The target is a DUF4398 domain-containing protein from Pseudomonadaceae, possibly just one domain of it: MGCTSADPAPTAQMELSEQALAQAQTIVGDTPSVLLEAAVHKLVLAREKMAQRDFRAARMLAEQAELDARLAEVRVINEKQGLAITQLNRQIKSVRRELESLQ

The starting binder is a nanobody: QVQLVETGGGSVQAGDSLTLSCAASERIDSLIIIGWYRQVPGKEREPVAALLVKGGSPNYADSVEGRFTISRDNAKNTMYLRMSSLKPEDTAVYYCAALAITSPGSAVRYWGQGTQVTVSS

Predicted structure:
Amino acid sequence: MGCTSADPAPTAQMELSEQALAQAQTIVGDTPSVLLEAAVHKLVLAREKMAQRDFRAARMLAEQAELDARLAEVRVINEKQGLAITQLNRQIKSVRRELESLQ
Amino acid sequence: QVQLVETGGGSVQAGDSLTLSCAASERIDSLIIIGWYRQVPGKEREPVAALLVKGGSPNYADSVEGRFTISRDNAKNTMYLRMSSLKPEDTAVYYCAALAITSPGSAVRYWGQGTQVTVSS
Repeated sequence: MGCTSADPAPTAQMELSEQALAQAQTIVGDTPSVLLEAAVHKLVLAREKMAQRDFRAARMLAEQAELDARLAEVRVINEKQGLAITQLNRQIKSVRRELESLQ
Repeated sequence: QVQLVETGGGSVQAGDSLTLSCAASERIDSLIIIGWYRQVPGKEREPVAALLVKGGSPNYADSVEGRFTISRDNAKNTMYLRMSSLKPEDTAVYYCAALAITSPGSAVRYWGQGTQVTVSS
């Protein structure tokens, strides 16, 4: 079995990066995301490097795209959790006030 | 499955304009990324343009920036590549591509069959 004389094409990483972007887009929804746009830009650059057979650069860009996508996802999840905590705190305050009035 | 069918290829002279169309079997709004690639015989397929469907600015390869424009018509389930100021170096088979979610946690990239663009000096 022969191998190339350079780094292997990072097809697995490209696939992981596309999966991460698709998952992040689902979570982010319709809200514009600078990180998802950066991820797409890095994937375009990664594919240009693939076409030039610069597989090291392609892998680095694909990995960065995956990280941008995952950061976009985490940012939205954290924002939603913060809003949920605020809502729960308002509900707790309301219930506490009602209980005090029954005393 | 998403099917993609390119049309609009042909032979033109350097400096001319040409618009490629890509009909999708699914709504464009249900796709994640849409884009165009090209391949010259003996070389690797290379990106030309890409767009995050719910995003803002398209991305272009340096070799086509300022000359090519990606767009879509959601009502017709069609994406486009407007090519202007064509050069002999743009001669290639052009493929439309899309990234779509097929099941939870899974995305697949689909390719069209390709359409030939030939630019004569």

Residues are numbered sequentially along each chain, not by an antibody scheme. All structures and outcomes here come from computation, not experiment.

The nanobody lies across two helical stretches of the target. Its CDR3 meets the first, around target E18 and Q19, and its CDR1 reaches target L21, A22, Q25 and V40. CDR2 covers the second, from target L36 to V44, and touches D30 in the connecting loop. The framework continues along that helix: binder Y37 hydrogen-bonds to target R47, binder P47 rests against V44, R47 and E48, and binder E44 forms a salt bridge with R53.

Each variant edits the best binder so far, called the template, and is compared with it.

A107L enlarges a CDR3 alanine whose backbone hydrogen-bonds to target Q19. Predicted binding strength is far lower than the template's. The variant has no reliable placement on the target, so its contacts are unknown. Leucine's long, forked side chain may not fit where the backbone runs so close to the helix.

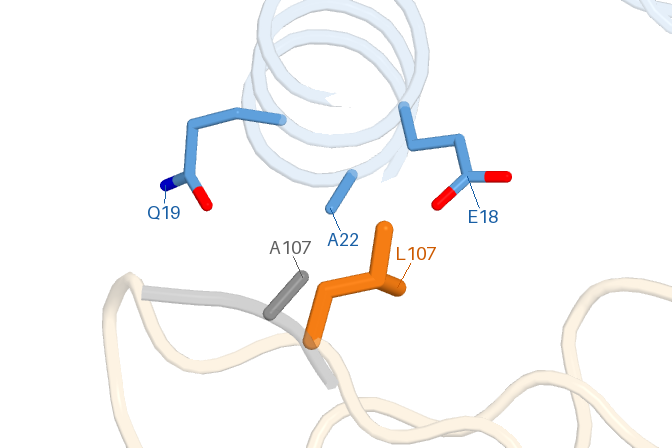
A107L near target E18, Q19 and A22, with the old side chain gray, the new one orange and target residues blue. Dashes in these pictures mark polar contacts in a single prediction; the description keeps to bonds found in a majority of the models.

L99Y replaces the CDR3 leucine that rests against target E18. The edit is predicted to make the nanobody bind much worse. No dependable binding arrangement emerges. Tyrosine's rigid ring may be a poor match for the space leucine fills.

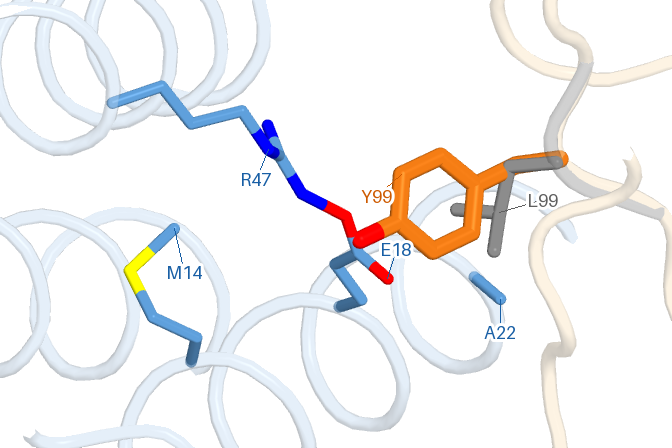
L99Y overlaid on the template's pose, with target M14, E18, A22 and R47.

I33P changes the CDR1 isoleucine that contacts target L21 and V40. For this variant, we'd expect binding to be far weaker than the template's. Its position on the target is uncertain. Proline probably gives up a hydrophobic bridge between the two helices, and it also constrains the backbone and removes an amide hydrogen.

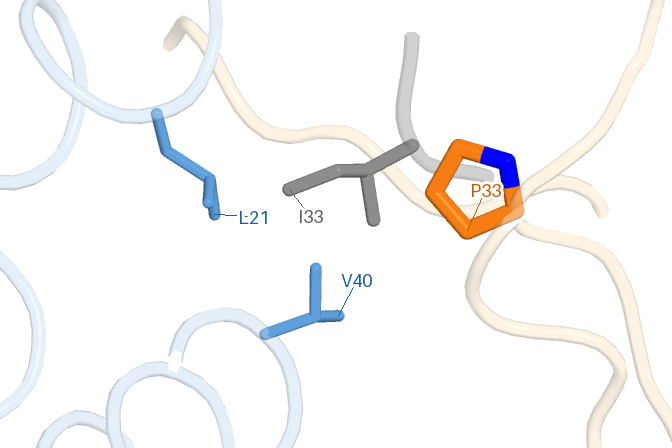
I33P with target L21 and V40.

I32G removes the neighboring CDR1 side chain, which lies against target A22 and Q25. The computed verdict is a severely impaired binder, without a well-defined complex. Glycine offers no side chain to cover the helix and makes the loop more flexible, and either effect could be responsible.

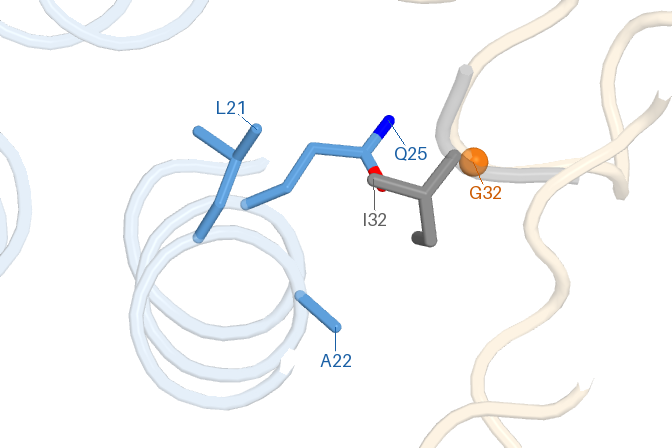
I32G with target L21, A22 and Q25.

L52I alters the CDR2 leucine nestled against target L36, E37 and V40. The modelled grip loosens sharply, and the binder no longer settles convincingly. Isoleucine matches leucine in size and hydrophobicity but branches nearer the backbone, which suggests that shape matters here.

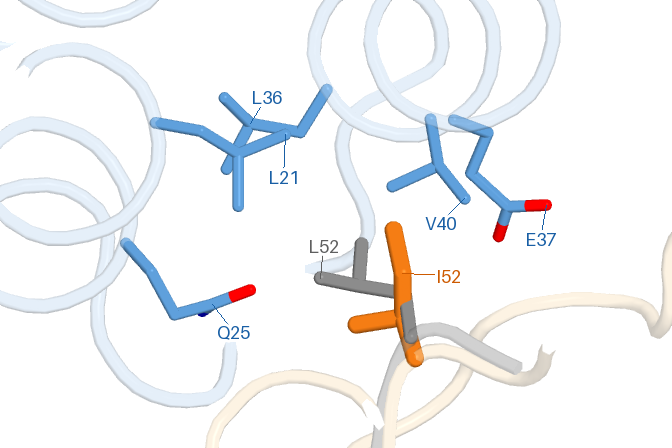
L52I overlaid on the template's pose, with target L21, Q25, L36, E37 and V40.

L99F returns to the binder leucine beside target E18. By prediction, this variant may well bind far less tightly than the template. Its placement is again unreliable. Since phenylalanine lacks tyrosine's hydroxyl, that group alone is unlikely to explain the earlier result.

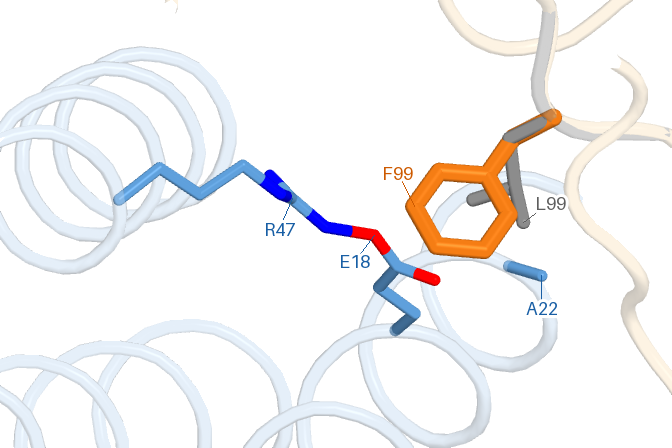
L99F overlaid on the template's pose, with target E18, A22 and R47.

L52F puts a ring in place of the leucine touching target L36, E37 and V40. Computed binding strength falls far below the template's, and no trustworthy complex forms. Phenylalanine keeps the hydrophobic character, but its broad, flat shape probably suits this patch poorly.

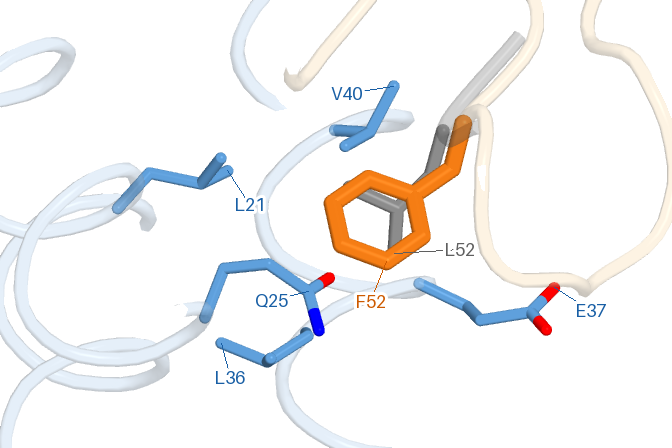
L52F overlaid on the template's pose, with target L21, Q25, L36, E37 and V40.

S57L replaces a CDR2 serine that only grazes target E37. The edit is predicted to make binding much worse, leaving the binder's position unresolved. So slight a contact does not explain the loss. Leucine might crowd the acidic side chain or disturb the loop.

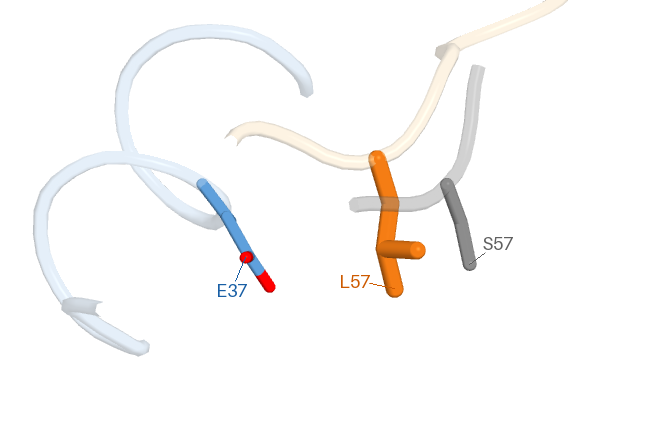
S57L with target E37.

L52Q puts a polar side chain where leucine meets target L36, E37 and V40. We'd expect far weaker binding than the template's. No credible arrangement is found. Glutamine's amide would be poorly satisfied against hydrophobic residues, but the nonpolar replacements also fare badly, so leucine's particular fit is the likelier common explanation.

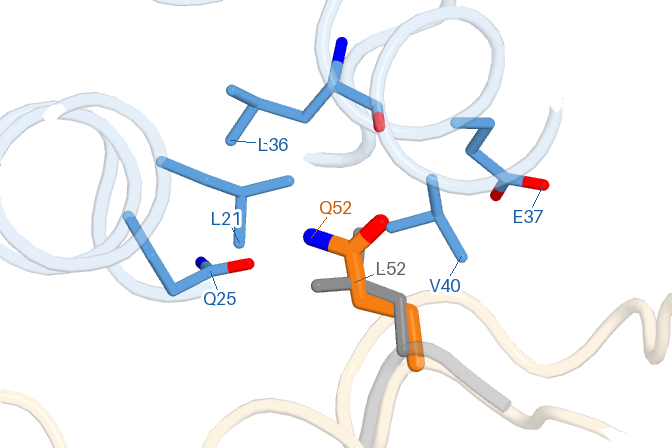
L52Q overlaid on the template's pose, with target L21, Q25, L36, E37 and V40.

K54N replaces the CDR2 lysine that forms a salt bridge with target D30. The predicted verdict is a greatly impaired binder, with no stable placement to inspect. Asparagine is shorter and uncharged, so it probably loses both the reach and the attraction that tie CDR2 to the target's loop.

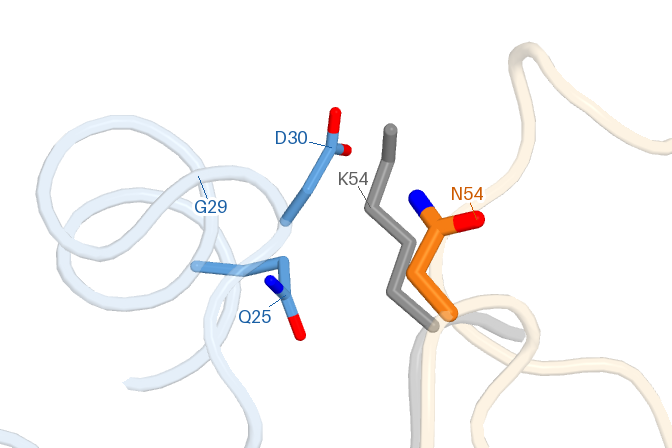
K54N overlaid on the template's pose, with target Q25, G29 and D30.

A100G trims a CDR3 alanine that makes no consistent contact with the target. The modelled grip tightens, and this variant becomes the template. The glycine makes no consistent contact either, and the salt bridge from binder E44 to target R53 disappears, so the contacts do not explain the gain. Extra backbone freedom may help CDR3 settle.

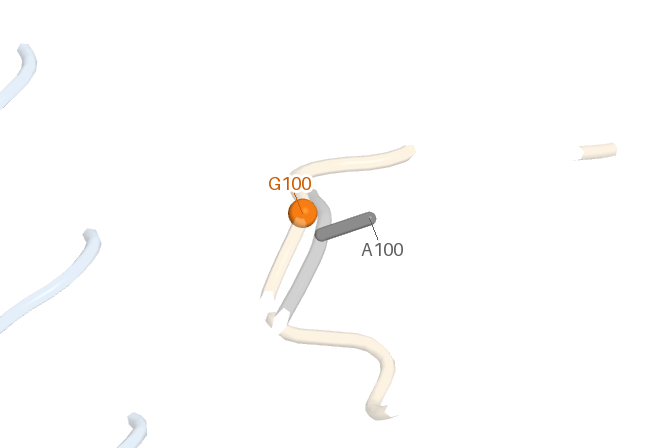
A100G, with no target residue close enough to be drawn.

R109Y replaces a CDR3 arginine that forms a salt bridge with target E18 but also lies near the positive target R47. In the model, this variant may well bind more tightly than the template, and R109Y is carried forward with A100G. The tyrosine lies against both E18 and R47, and the bridge from binder E44 to target R53 returns. A neutral ring can probably cover both charged side chains without repelling either, which seems worth more than arginine's salt bridge.

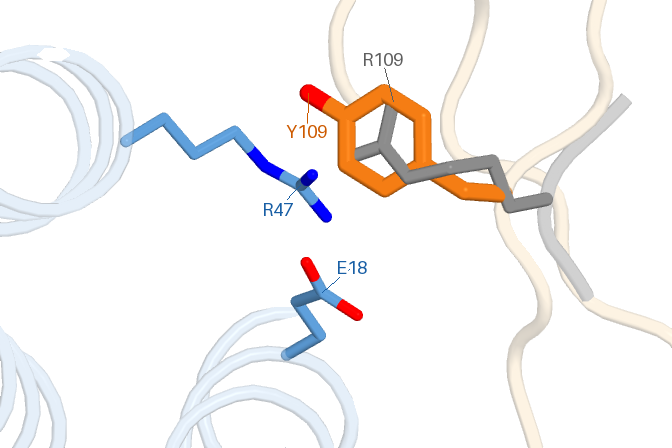
R109Y with target E18 and R47.

The next variant combines G55R, I101T, A107S and Y109R. In the template, G55 brushes target E37, I101 brushes A22 and T26, the A107 backbone bonds to Q19, and Y109 covers E18 and R47. Predicted binding strength is far lower than the template's, and the placement is unreliable. Restoring arginine at 109 plausibly revives the repulsion from target R47, but earlier designs bind in the model with that arginine, and the blame cannot be assigned to one edit.

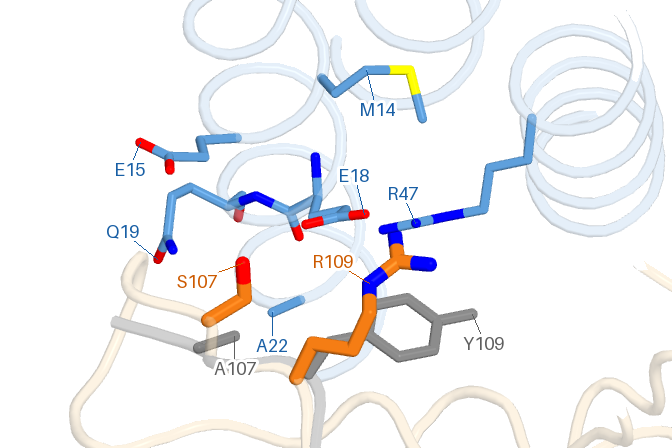
Y109R and A107S overlaid on the template's pose, with target M14, E15, E18, Q19, A22 and R47.

L99M swaps the leucine against target E18 for a flexible, unbranched side chain. The edit is predicted to make binding much worse. Here the complex stays well defined, and methionine keeps the E18 contact while also reaching target L21. These contacts do not explain the loss. Together with the aromatic variants, it suggests that position 99 favors leucine's compact, branched shape.

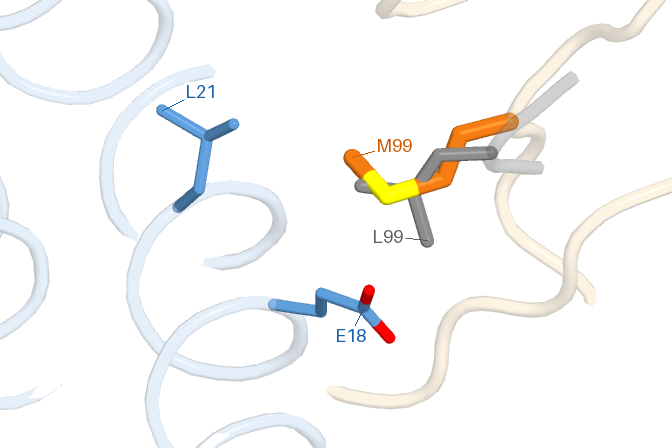
L99M with target E18 and L21.

Another variant combines L52P, G105A, S106G and A107I. Binder L52 sits against the target's second helix, G105 and S106 skim target Q19, and the A107 backbone bonds to it. We'd expect far weaker binding than the template's. The complex is too uncertain to read. L52P is a reasonable suspect, given the other replacements there, but its effect is not separated from the CDR3 edits.

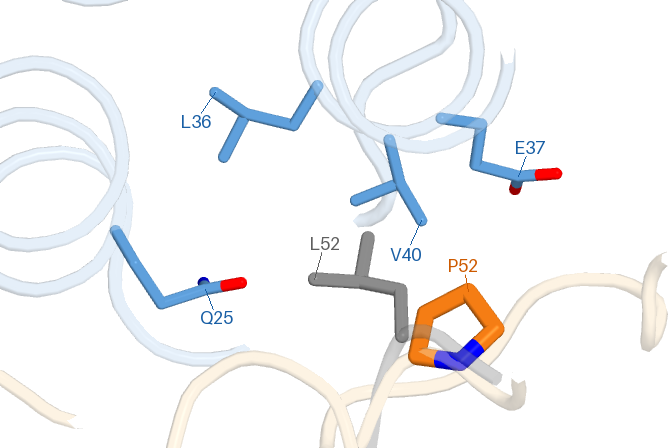
L52P overlaid on the template's pose, with target Q25, L36, E37 and V40.

I32V shortens the CDR1 isoleucine, which in the current template contacts target L21, A22 and Q25. The computed verdict is a roughly equivalent binder, so the template stays. Valine keeps the same partners. Unlike glycine, it retains a branched hydrophobic side chain, which appears to be enough.

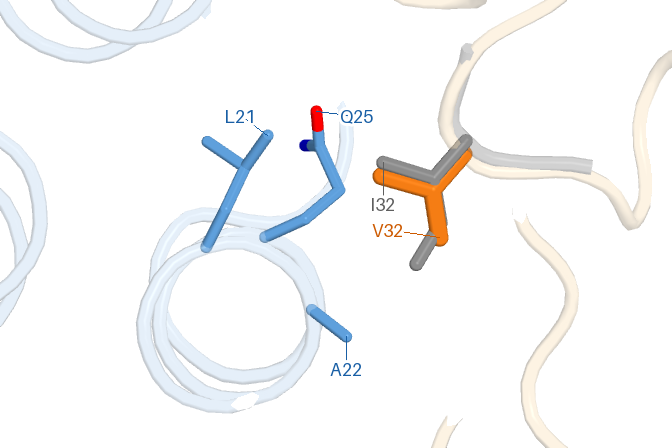
I32V with target L21, A22 and Q25.

I32V now comes with G56Y, I101P and A107V. In the template, I32 meets target L21, A22 and Q25, the G56 backbone hydrogen-bonds to E37, I101 lightly touches A22 and T26, and the A107 backbone bonds to Q19. The modelled grip tightens, and all four edits are kept.

Both backbone hydrogen bonds survive. Binder Y56 adds side-chain contact with target P32 and E37, and V107 does so with Q19 and A22. Meanwhile, V32 loses target Q25, L52 loses E37, and P101 has no consistent contact. The added packing is a plausible source of the gain, with valine perhaps fitting at 107 where the longer leucine does not. No single edit can be credited, though I32V alone made little difference.

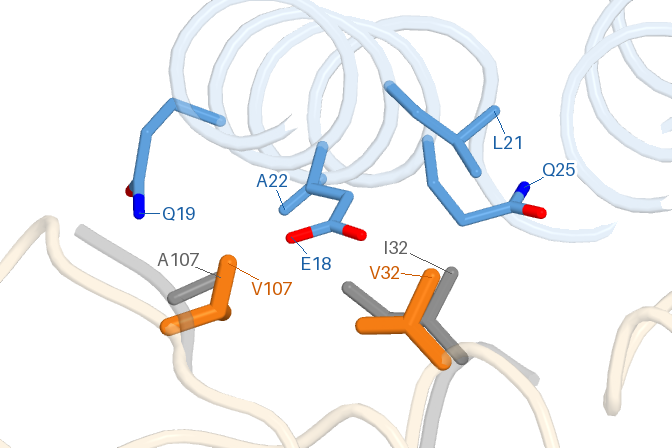
I32V and A107V with target E18, Q19, L21, A22 and Q25.

This variant is the best overall, carrying I32V, G56Y, A100G, I101P, A107V and R109Y. It is predicted to bind far better than the starting design, with a confidently modelled interface.

Final sequence: QVQLVETGGGSVQAGDSLTLSCAASERIDSLVIIGWYRQVPGKEREPVAALLVKGYSPNYADSVEGRFTISRDNAKNTMYLRMSSLKPEDTAVYYCAALGPTSPGSVVYYWGQGTQVTVSS

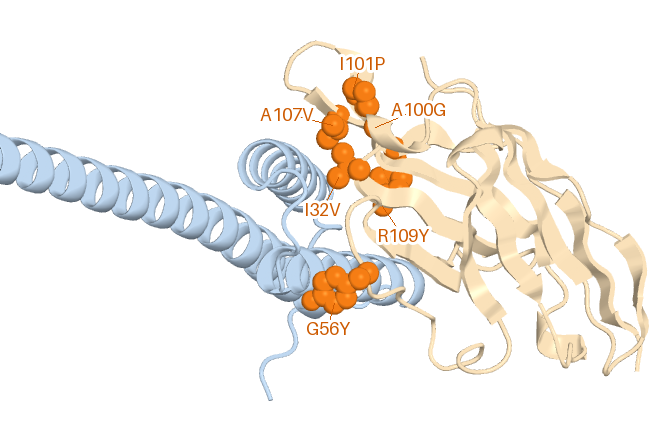
The final complex, with the target pale blue, the binder pale orange and side chains that differ from the start as orange spheres.

The predictions favor a closely fitted hydrophobic center over target L21, A22, L36 and V40, with valine or isoleucine at binder position 32, isoleucine at 33 and leucine at 52. Around target E18, they favor leucine at 99 and a neutral tyrosine at 109 that also covers R47. Lysine at 54 suits target D30, and glycine at 100 seems to help indirectly.

The best design also keeps backbone hydrogen bonds from positions 56 and 107 to target E37 and Q19, with tyrosine and valine there supported only as part of a combination. Binder Y37, E44, P47 and N59 hold the stretch from target H41 to R53, but were never varied.

The predictions argue against replacing either leucine, even with a similar residue, and against glycine at 32, proline at 33, asparagine at 54, leucine at 57 or 107, and arginine at 109 beside target R47.